# Side-chain swaps in a nanobody against a bacterial peptidyl-prolyl isomerase

The target was a bacterial peptidyl-prolyl cis-trans isomerase.

Target sequence: MPKPGIKIISEETGSGPEPKKDDRVRVIYDIQLNRGDYLVQDAESVFTLDDREIIAGFRYGLEGMRVGGTRRFRAGPHLCYRELESQKVPKNAVLIFDVKQLDILPPA

Starting nanobody, numbered sequentially along the chain: EVQLVESGGGLVQTGDSLRLSCAASGSSDVIQEAAWFRQAPGKQRELVARVDFVGGKEYADFAKVRFTISRDTAKQTVYLQMSSLRPEDTAVYYCAVRIGFNLYWGQGTQVTVSS

Predicted structure:
């Protein structure tokens, strides 16, 4: 079951491996406001899975994704940057993530 | 028009710490990625650190242990905390941010580390 504050809207399970704790992963993602406006589009991120410096909504929403998979999910504002008001984000906004899991990378 | 203002540079001694700041103004659009680069005299500009919107970070090998990039999205400000500074860290440090498909550069702040 997804963590509290995450609601999976849709997903396609990838045929590749599932990353393990502390693997480095590469993803491509979009972020939208609930009303549809894009905050981020076609961005790439590389990070260590479970790194606590990654925003919680992103970390929780990605749990269990396999390489080649996609997932669209909603994260509550308490899991994201509440302070994004100055960046065209309504206060306490719910964010919609659309993520493609691309790769597991070699250790750094 | 986006404007980047770096600050926090200066002259320090080996072993000291500095915190560089980069404040973006002139747009309320989302900063998708931010980075610090440096250029020493006679050398090519090189990546120091970068951070993306969700908090993914990358560091050059020389920076992994001694430097930390961070951001305050409410203030549209990016930081580079530098510790255990060495004379070879002497350079002009540049902030760069990506908004949409555009990359914006600051004018640079000088860091000089003496023996």
């Amino acid at each position: 079951m997804p963590k509290p504050g995450i609601k999976i809207i849709s997903e396609e399970t990838g045929s590749g491996p599932e990353p393990k704790k502390d693997d480095r992963v590469r993803v491509i993602y979009d972020i939208q406001l609930n009303r549809g406006d894009y905050l981020v589009q076609d961005a790439e991120s590389v990070f260590t899975l479970d790194d606590r410096e990654i925003i919680a909504g992103f970390r929780y929403g990605l749990e269990g994704m396999r390489v080649g998979g996609t997932r669209r999910f909603r994260a509550g504002p308490h899991l994201c940057y509440r302070e994004l008001e100055s960046q065209k984000v309504p206060k306490n906004a719910v964010l919609i993530f659309d993520v493609k899991q691309l790769d597991i990378l070699p250790p750094a | 028009e986006v404007q980047l203002v770096e600050s926090g540079g200066g002259l320090v001694q080996t072993g000291d710490s500095l915190r560089l700041s980069c404040a973006a103004s002139g747009s309320s659009d989302v900063i998708q990625e931010a980075a610090w680069f440096r250029q020493a005299p006679g050398k090519q500009r090189e990546l120091v650190a970068r951070v993306d919107f969700v908090g993914g970070k990358e560091y050059a090998d020389f920076a992994k242990v001694r430097f930390t990039i961070s951001r305050d999205t409410a203030k549209q400000t990016v930081y580079l905390q530098m510790s255990s500074l060495r004379p070879e860290d002497t350079a002009v440090y540049y902030c760069a941010v990506r908004i949409g498909f555009n990359l914006y550069w600051g004018q640079g702040t000088q860091v000089t580390v003496s023996s």

Every structure and every effect on binding described here was computed, and none was measured in an experiment.

1. Gln32→Arg, in the binder's CDR1, left predicted affinity about the same. The glutamine had only grazed the target's Leu39 and Val40, and the arginine grazed Val40 alone. Its positive charge found no partner beside these hydrophobic loop residues, and the starting design remained the running best.

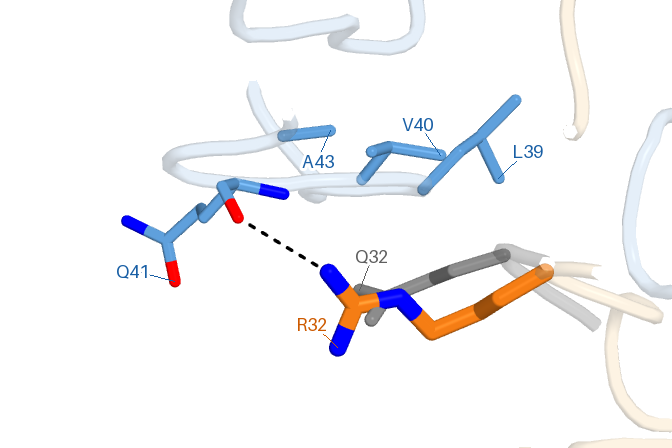
Gln32→Arg beside the target's Leu39, Val40, Gln41 and Ala43, with the old side chain gray, the new one orange and the target's residues blue. The close-ups each come from a single predicted structure, whose polar contacts are dashed; the text follows the consensus of the predictions, so the two can differ.

2. Asp29→Glu in CDR1 and Val54→Tyr in CDR2 together made a poorer predicted binder, which could not be placed reliably on the target. Asp29 had only brushed the target's Gln87 and Lys88. Val54, however, had nestled against the target's Tyr29, Ile55 and Phe58, with a main-chain hydrogen bond to Ile55. A tyrosine may be too large for that hydrophobic niche, although the swaps were not separated.

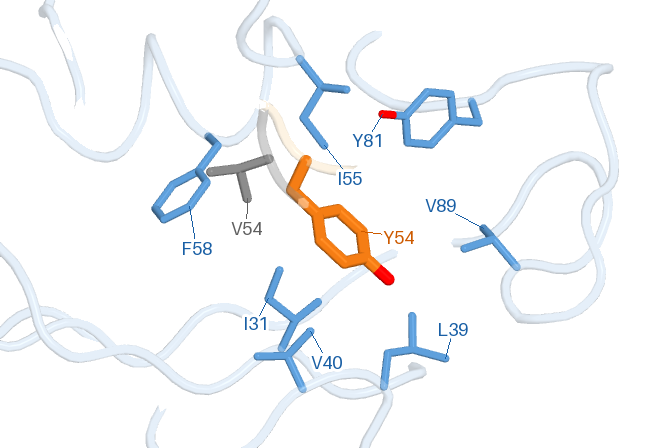
Val54→Tyr among target residues including Ile31, Ile55, Phe58 and Tyr81.

3. With Phe53→Met and Val54→Tyr, the modelled interface deteriorated, and the binder's position became uncertain. Phe53 had rested against the target's Ile31, Val40 and Leu84 and made a backbone hydrogen bond to Tyr81. Methionine is also hydrophobic, but it is flexible and lacks the ring's flat face. Either that change or the added bulk at 54 could have disturbed the fit.

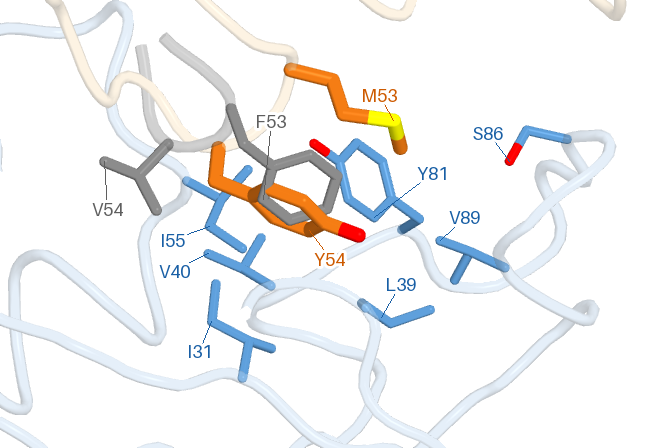
Phe53→Met and Val54→Tyr near target residues including Ile31, Val40, Ile55 and Tyr81.

4. Val30→Ile made no appreciable difference to predicted affinity. The valine had lain against the target's Leu39 and Gln87, whereas the isoleucine met Tyr81 and Leu84. The extra carbon apparently traded one set of nonpolar contacts for another of similar worth, and the swap was not kept.

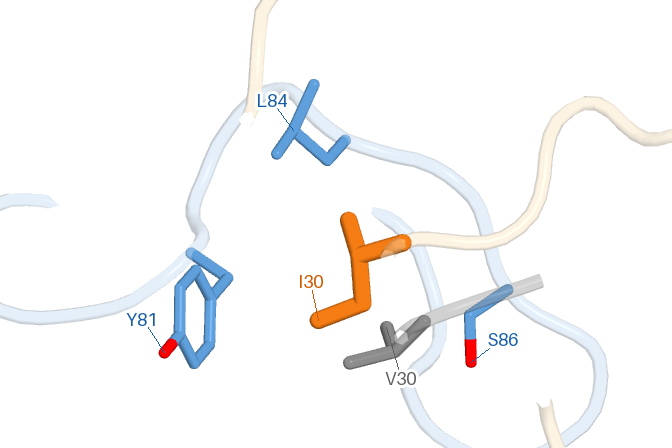
Val30→Ile in an overlay of the two binders, with the target's Tyr81, Leu84 and Ser86.

5. The design carrying Asp29→Gly and Gly55→Lys was less likely to bind, by the model, and had no well-defined docking position. Both original residues had made only glancing contacts, Asp29 with the target's Gln87 and Lys88, and Gly55 with its Glu53 and Ile54. A lysine could in principle pair with that glutamate, but glycine permits close approaches and backbone angles that other residues do not. Losing it may have mattered, though the paired swaps left this open.

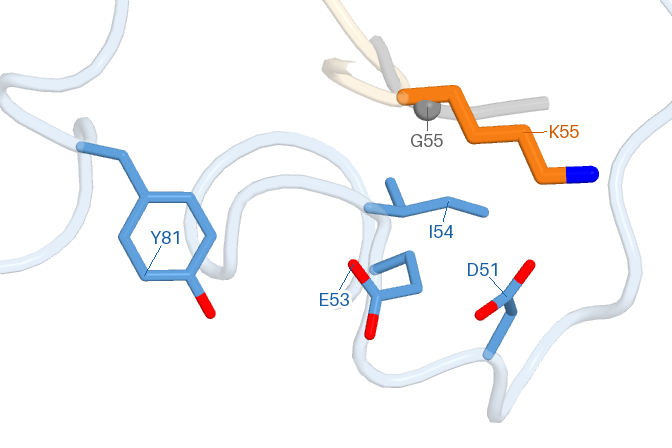
Gly55→Lys beside the target's Asp51, Glu53, Ile54 and Tyr81.

6. Gly55→Ser on its own lowered predicted affinity. The glycine's light contact with the target's Glu53 and Ile54 gave way to a complex that could not be modelled with confidence. Since even a small side chain was poorly tolerated, this part of CDR2 probably needed glycine's backbone freedom or its lack of bulk.

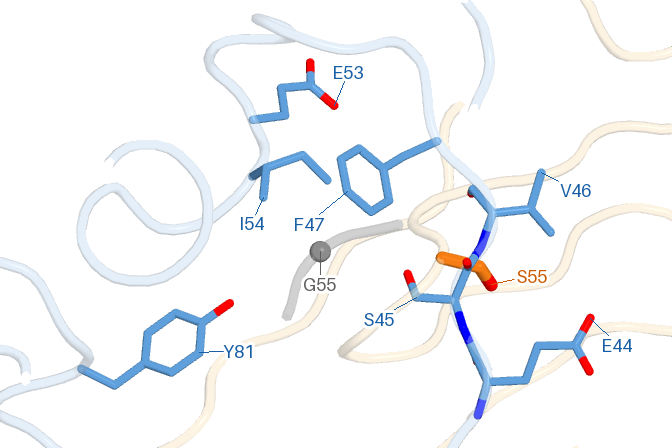
Gly55→Ser overlaid on the earlier complex, near target residues including Ser45, Phe47, Glu53 and Ile54.

7. Asp52→Tyr combined with Gly55→Tyr gave a poorer predicted binder with no settled placement. Asp52 had been hydrogen-bonded to Ser45 on a target strand, and Gly55 had skimmed the target's Glu53 and Ile54. Large rings could have crowded both sites. Because replacing the glycine had already been costly alone, this said little about Asp52 itself.

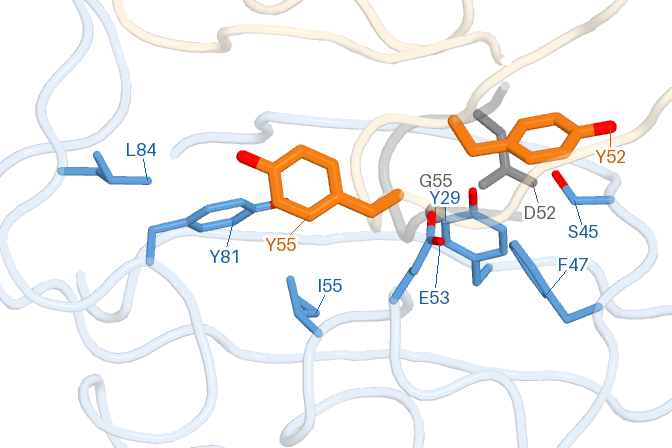
Asp52→Tyr and Gly55→Tyr among target residues including Tyr29, Ser45, Phe47 and Glu53.

8. Predicted affinity fell with Gln32→Tyr and Lys57→Ile, and the docking became unreliable. Gln32 had been at the fringe of the target's Leu39 and Val40, while Lys57 had formed a salt bridge with the target's Glu53. Isoleucine cannot supply that charge, which made it the likelier cause, but a contribution from the tyrosine could not be excluded.

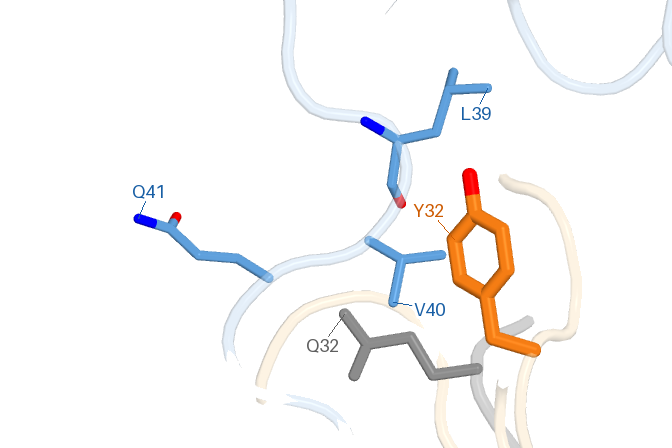
Gln32→Tyr overlaid on the earlier complex, beside the target's Leu39, Val40 and Gln41.

9. When Lys57→Leu was made alone, the modelled interface deteriorated, again leaving the binder's position in doubt. Leucine keeps some of lysine's hydrocarbon character but has no amino group to offer the target's Glu53. The result suggested that the salt bridge helped anchor CDR2.

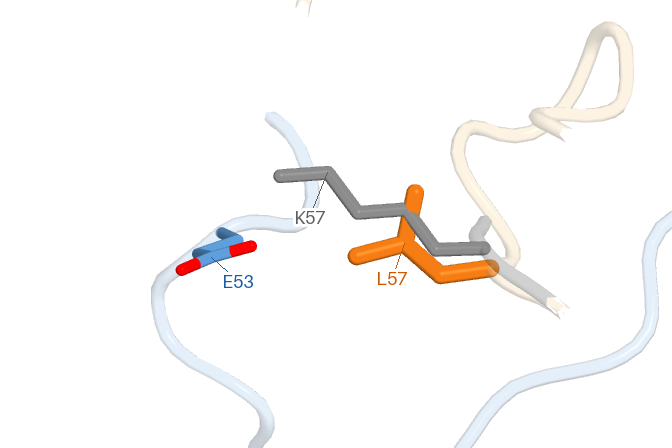
Lys57→Leu overlaid on the earlier complex, opposite the target's Glu53.

10. Leu103→Val, in CDR3, produced a better predicted binder and became the running best. Neither side chain touched the target consistently, but the nanobody shifted. Its Gln32 now lay against the target's Tyr81, its Phe53 reached the target's Leu95, and its Arg98 hydrogen-bonded to the backbone of the target's Leu39. The benefit was presumably indirect, perhaps through the shorter, β-branched side chain altering how CDR3 sat.

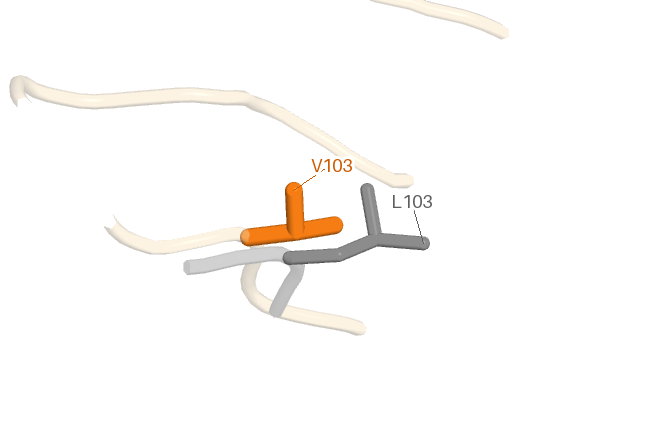
Leu103→Val in an overlay of the two binders, with no target residue close enough to draw.

11. Asp29→Leu with Phe53→Tyr sent predicted affinity sharply down, and no convincing complex emerged. In the running best, Asp29 only brushed the target's Ser86, whereas Phe53 was surrounded by the target's Ile31, Leu39, Val40, Tyr81 and Leu95. A hydroxyl pushed into such greasy surroundings would lose its water with little prospect of a replacement partner. That was a plausible cause, though the leucine's share was unknown.

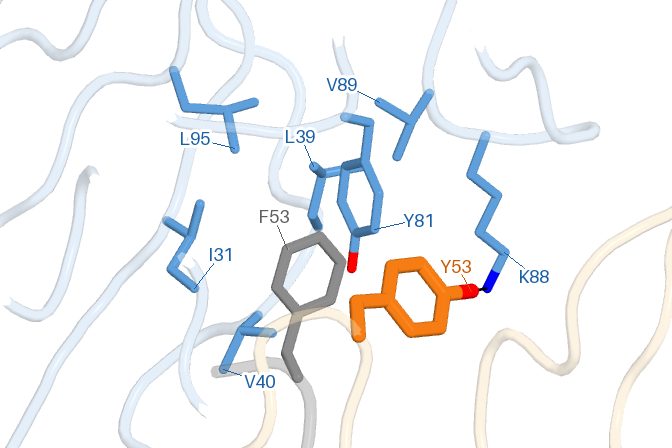
Phe53→Tyr among target residues including Ile31, Leu39, Val40, Tyr81 and Leu95.

12. Phe101→Tyr, in CDR3, made the nanobody less likely to bind, by the model. The phenylalanine had leaned on the target's Leu33 and Leu39, but the tyrosine kept no lasting contact. The binder moved and gave up the recently gained interactions of its Gln32, Phe53 and Arg98 with the target's Tyr81, Leu95 and Leu39, respectively. The cost may have come from this wider rearrangement more than from the ring's own lost contacts.

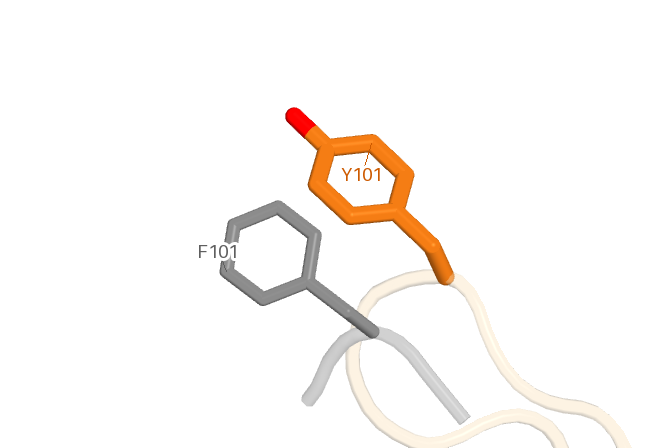
Phe101→Tyr in an overlay of the two binders, with no target residue within drawing range.

13. Gln32→Ala together with Phe101→Tyr gave a much poorer predicted binder, whose placement was unresolved. Gln32 had been resting on the target's Tyr81 and Leu84, and Phe101 on its Leu33 and Leu39. The drop exceeded that for the tyrosine alone, so shortening residue 32 seemed to hurt in this setting, perhaps by removing further support.

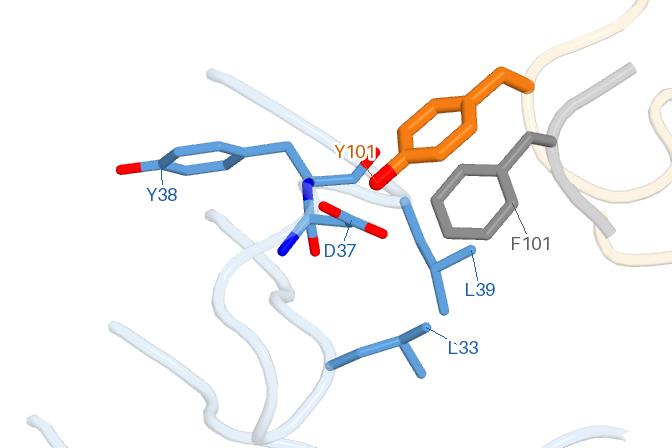
Phe101→Tyr overlaid on the earlier complex, near the target's Leu33, Asp37, Tyr38 and Leu39.

14. With Gly55→Tyr alone, the modelled interface deteriorated severely and no dependable binding position remained. The glycine had still been making only slight contact with the target's Glu53 and Ile54. As with serine, the likely explanation was that the loop could not accommodate a side chain here and keep its fit.

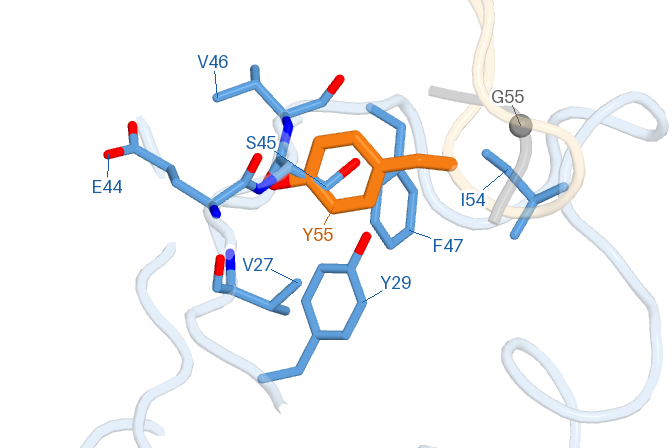
Gly55→Tyr overlaid on the earlier complex, near target residues including Tyr29, Ser45, Phe47 and Ile54.

15. Gly56→Tyr caused a steep fall in predicted affinity, and the nanobody could no longer be docked with any certainty. This glycine had passed lightly over the target's strand residues Ser45, Val46 and Phe47, as well as Ile54. Sparse contact evidently did not mean spare room, and the ring probably obstructed the loop's approach to the strand or distorted its turn.

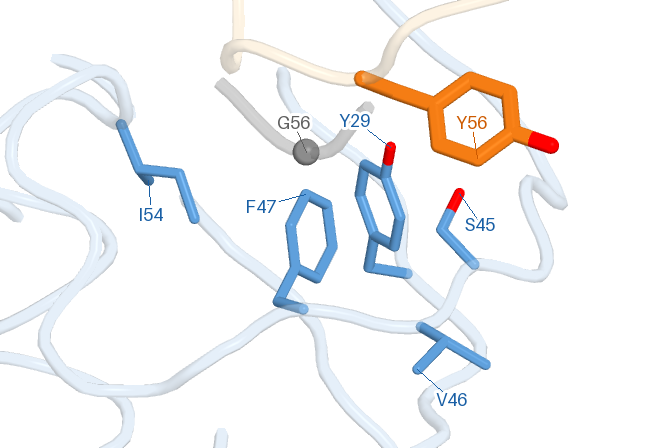
Gly56→Tyr beside the target's Tyr29, Ser45, Val46, Phe47 and Ile54.

16. Asp29→Gly and Phe101→Arg raised predicted affinity, and this design became the running best. Like the aspartate, Gly29 only skimmed the target, at Ser86 and now also Glu85. Arg101 gave up the phenylalanine's contacts with the target's Leu33 and Leu39 without finding a steady partner. As the nanobody shifted, its Ser28 gained a backbone hydrogen bond to the target's Ser86, and its Val30 and Gln32 left the target's Tyr81 for Leu39 and Val40, respectively. Its Phe53 lost touch with the target's Leu95. A more flexible CDR1 may have eased this reseating, but neither swap could be credited alone.

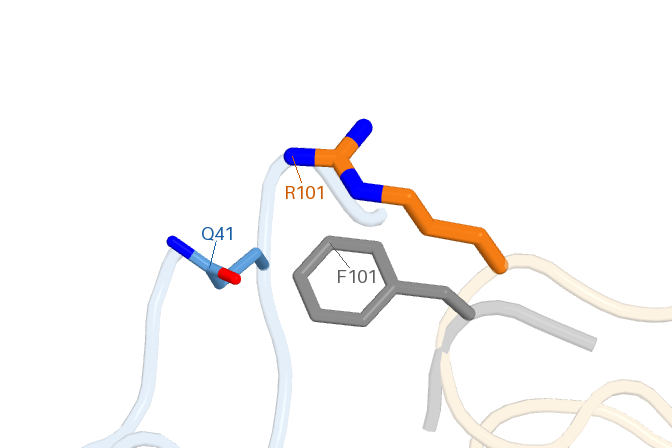
Phe101→Arg in an overlay of the two binders, with the target's Gln41.

17. Gln32→Ala with Ala34→Ser improved the modelled interface, and both swaps were carried into the running best. Gln32 had contacted the target's Val40 and Ala43 and hydrogen-bonded to the backbone of Gln41; alanine retained only Val40. Residue 34 had no persistent target contact before or after. The binder moved again, its Arg50 gaining a hydrogen bond to the backbone of the target's Glu44, and its Asp52 and Phe53 settling against the target's Tyr29 and Ile55, respectively. Ser28's bond to the target's Ser86 was lost, as were Phe53's interactions with the target's Tyr81. The smaller residue 32 may have let CDR2 seat differently, but Ser34 could also have contributed, and the same alanine had seemed harmful in design 13.

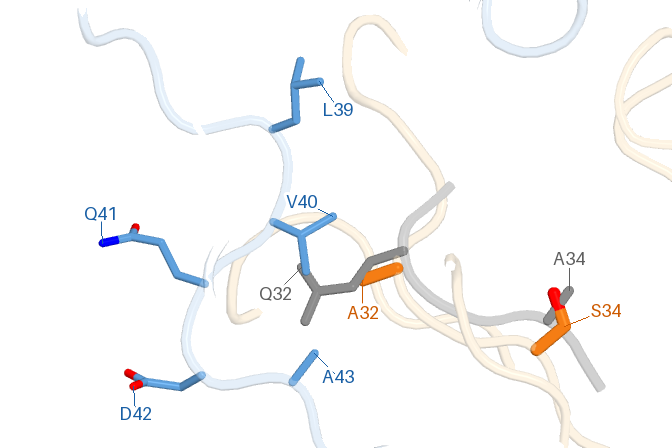
Gln32→Ala and Ala34→Ser with the target's Leu39, Val40, Gln41, Asp42 and Ala43.

18. The design with Phe53→His and Arg101→Lys was far less likely to bind, by the model, and lacked a trustworthy placement. Phe53 had been lodged against the target's Ile31, Val40 and Ile55, with a backbone hydrogen bond to Tyr29. Arg101 had by now formed a salt bridge with the target's Asp42. Lysine preserves the charge, though not the geometry, so the smaller, polar histidine in a hydrophobic site was the stronger suspect, without being tested separately.

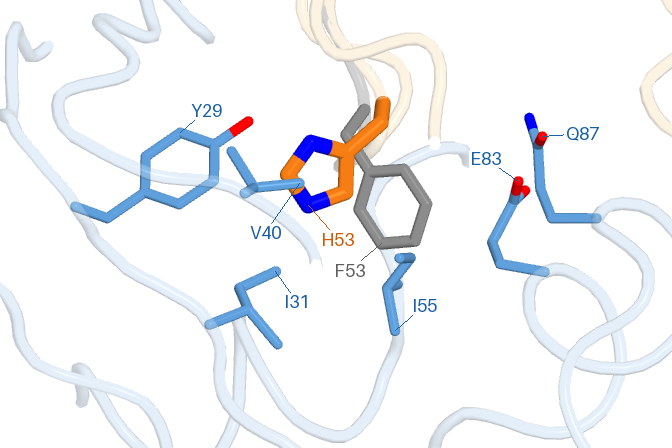
Phe53→His overlaid on the earlier complex, among target residues including Tyr29, Ile31, Val40 and Ile55.

19. Arg50→Asn yielded a much poorer predicted binder. The arginine had hydrogen-bonded to the backbone of the target's Glu44, while the shorter asparagine made no sustained contact. The binder's Ala32 also parted from the target's Val40, and both Asp52's contact and Phe53's backbone hydrogen bond with the target's Tyr29 disappeared. The arginine's long reach seemed to hold neighboring parts of the interface in place.

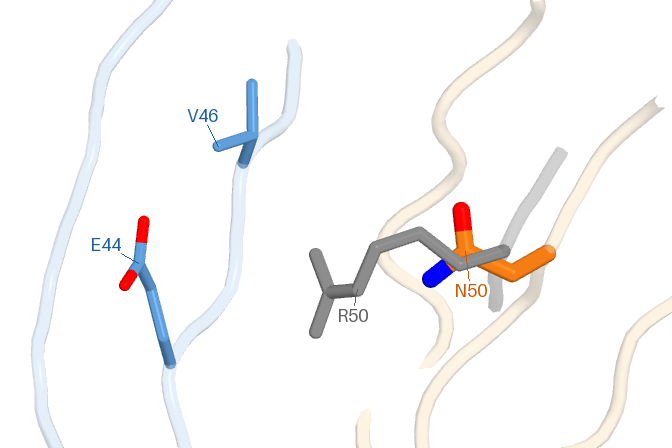
Arg50→Asn opposite the target's Glu44 and Val46.

The best overall was design 17, which carried Asp29→Gly, Gln32→Ala, Ala34→Ser, Phe101→Arg and Leu103→Val. It was a far better predicted binder than the starting nanobody, although its modelled interface was only moderately certain.

Final sequence: EVQLVESGGGLVQTGDSLRLSCAASGSSGVIAESAWFRQAPGKQRELVARVDFVGGKEYADFAKVRFTISRDTAKQTVYLQMSSLRPEDTAVYYCAVRIGRNVYWGQGTQVTVSS

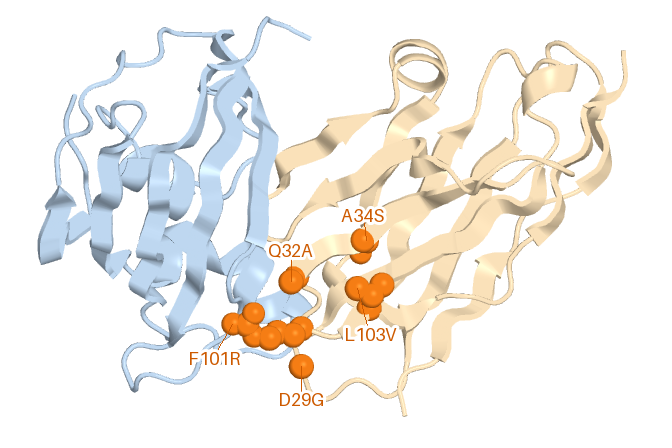
The whole final complex, with the target pale blue, the binder pale orange and the side chains that differ from the start as orange spheres.

The predictions favored a binder whose interface centered on CDR2. Its Phe53 lay against the target's Ile31, Val40 and Ile55, and its Val54 against the target's Tyr29, Ile55 and Phe58, both secured by backbone hydrogen bonds. A nonpolar ring at 53 and a compact hydrophobic residue at 54 appeared to suit this surface, though their replacements were only tried alongside other swaps. Single swaps gave firmer support for glycine at 55 and 56, for the long Arg50 reaching the backbone of the target's Glu44, and for the positive Lys57 opposite the target's Glu53.

Around this core, the binder's Asp52 and Thr73 hydrogen-bonded to the target's Ser45 and Ser86, respectively, and its Arg101 paired with the target's Asp42. Its small hydrophobic Val30 and Ala32 covered the target's Leu39 and Val40. The binder's Glu58 touched the target's Val46 but lay near the like-charged Glu44, a possible liability that went untested.

The predictions argued against adding side chains at the CDR2 glycines, shortening Arg50 or removing Lys57's charge and, more tentatively, against polarity at 53 or bulk at 54. They favored keeping that loop intact and varying CDR1 and CDR3, where every gain came with a shift in how the nanobody sat on the target.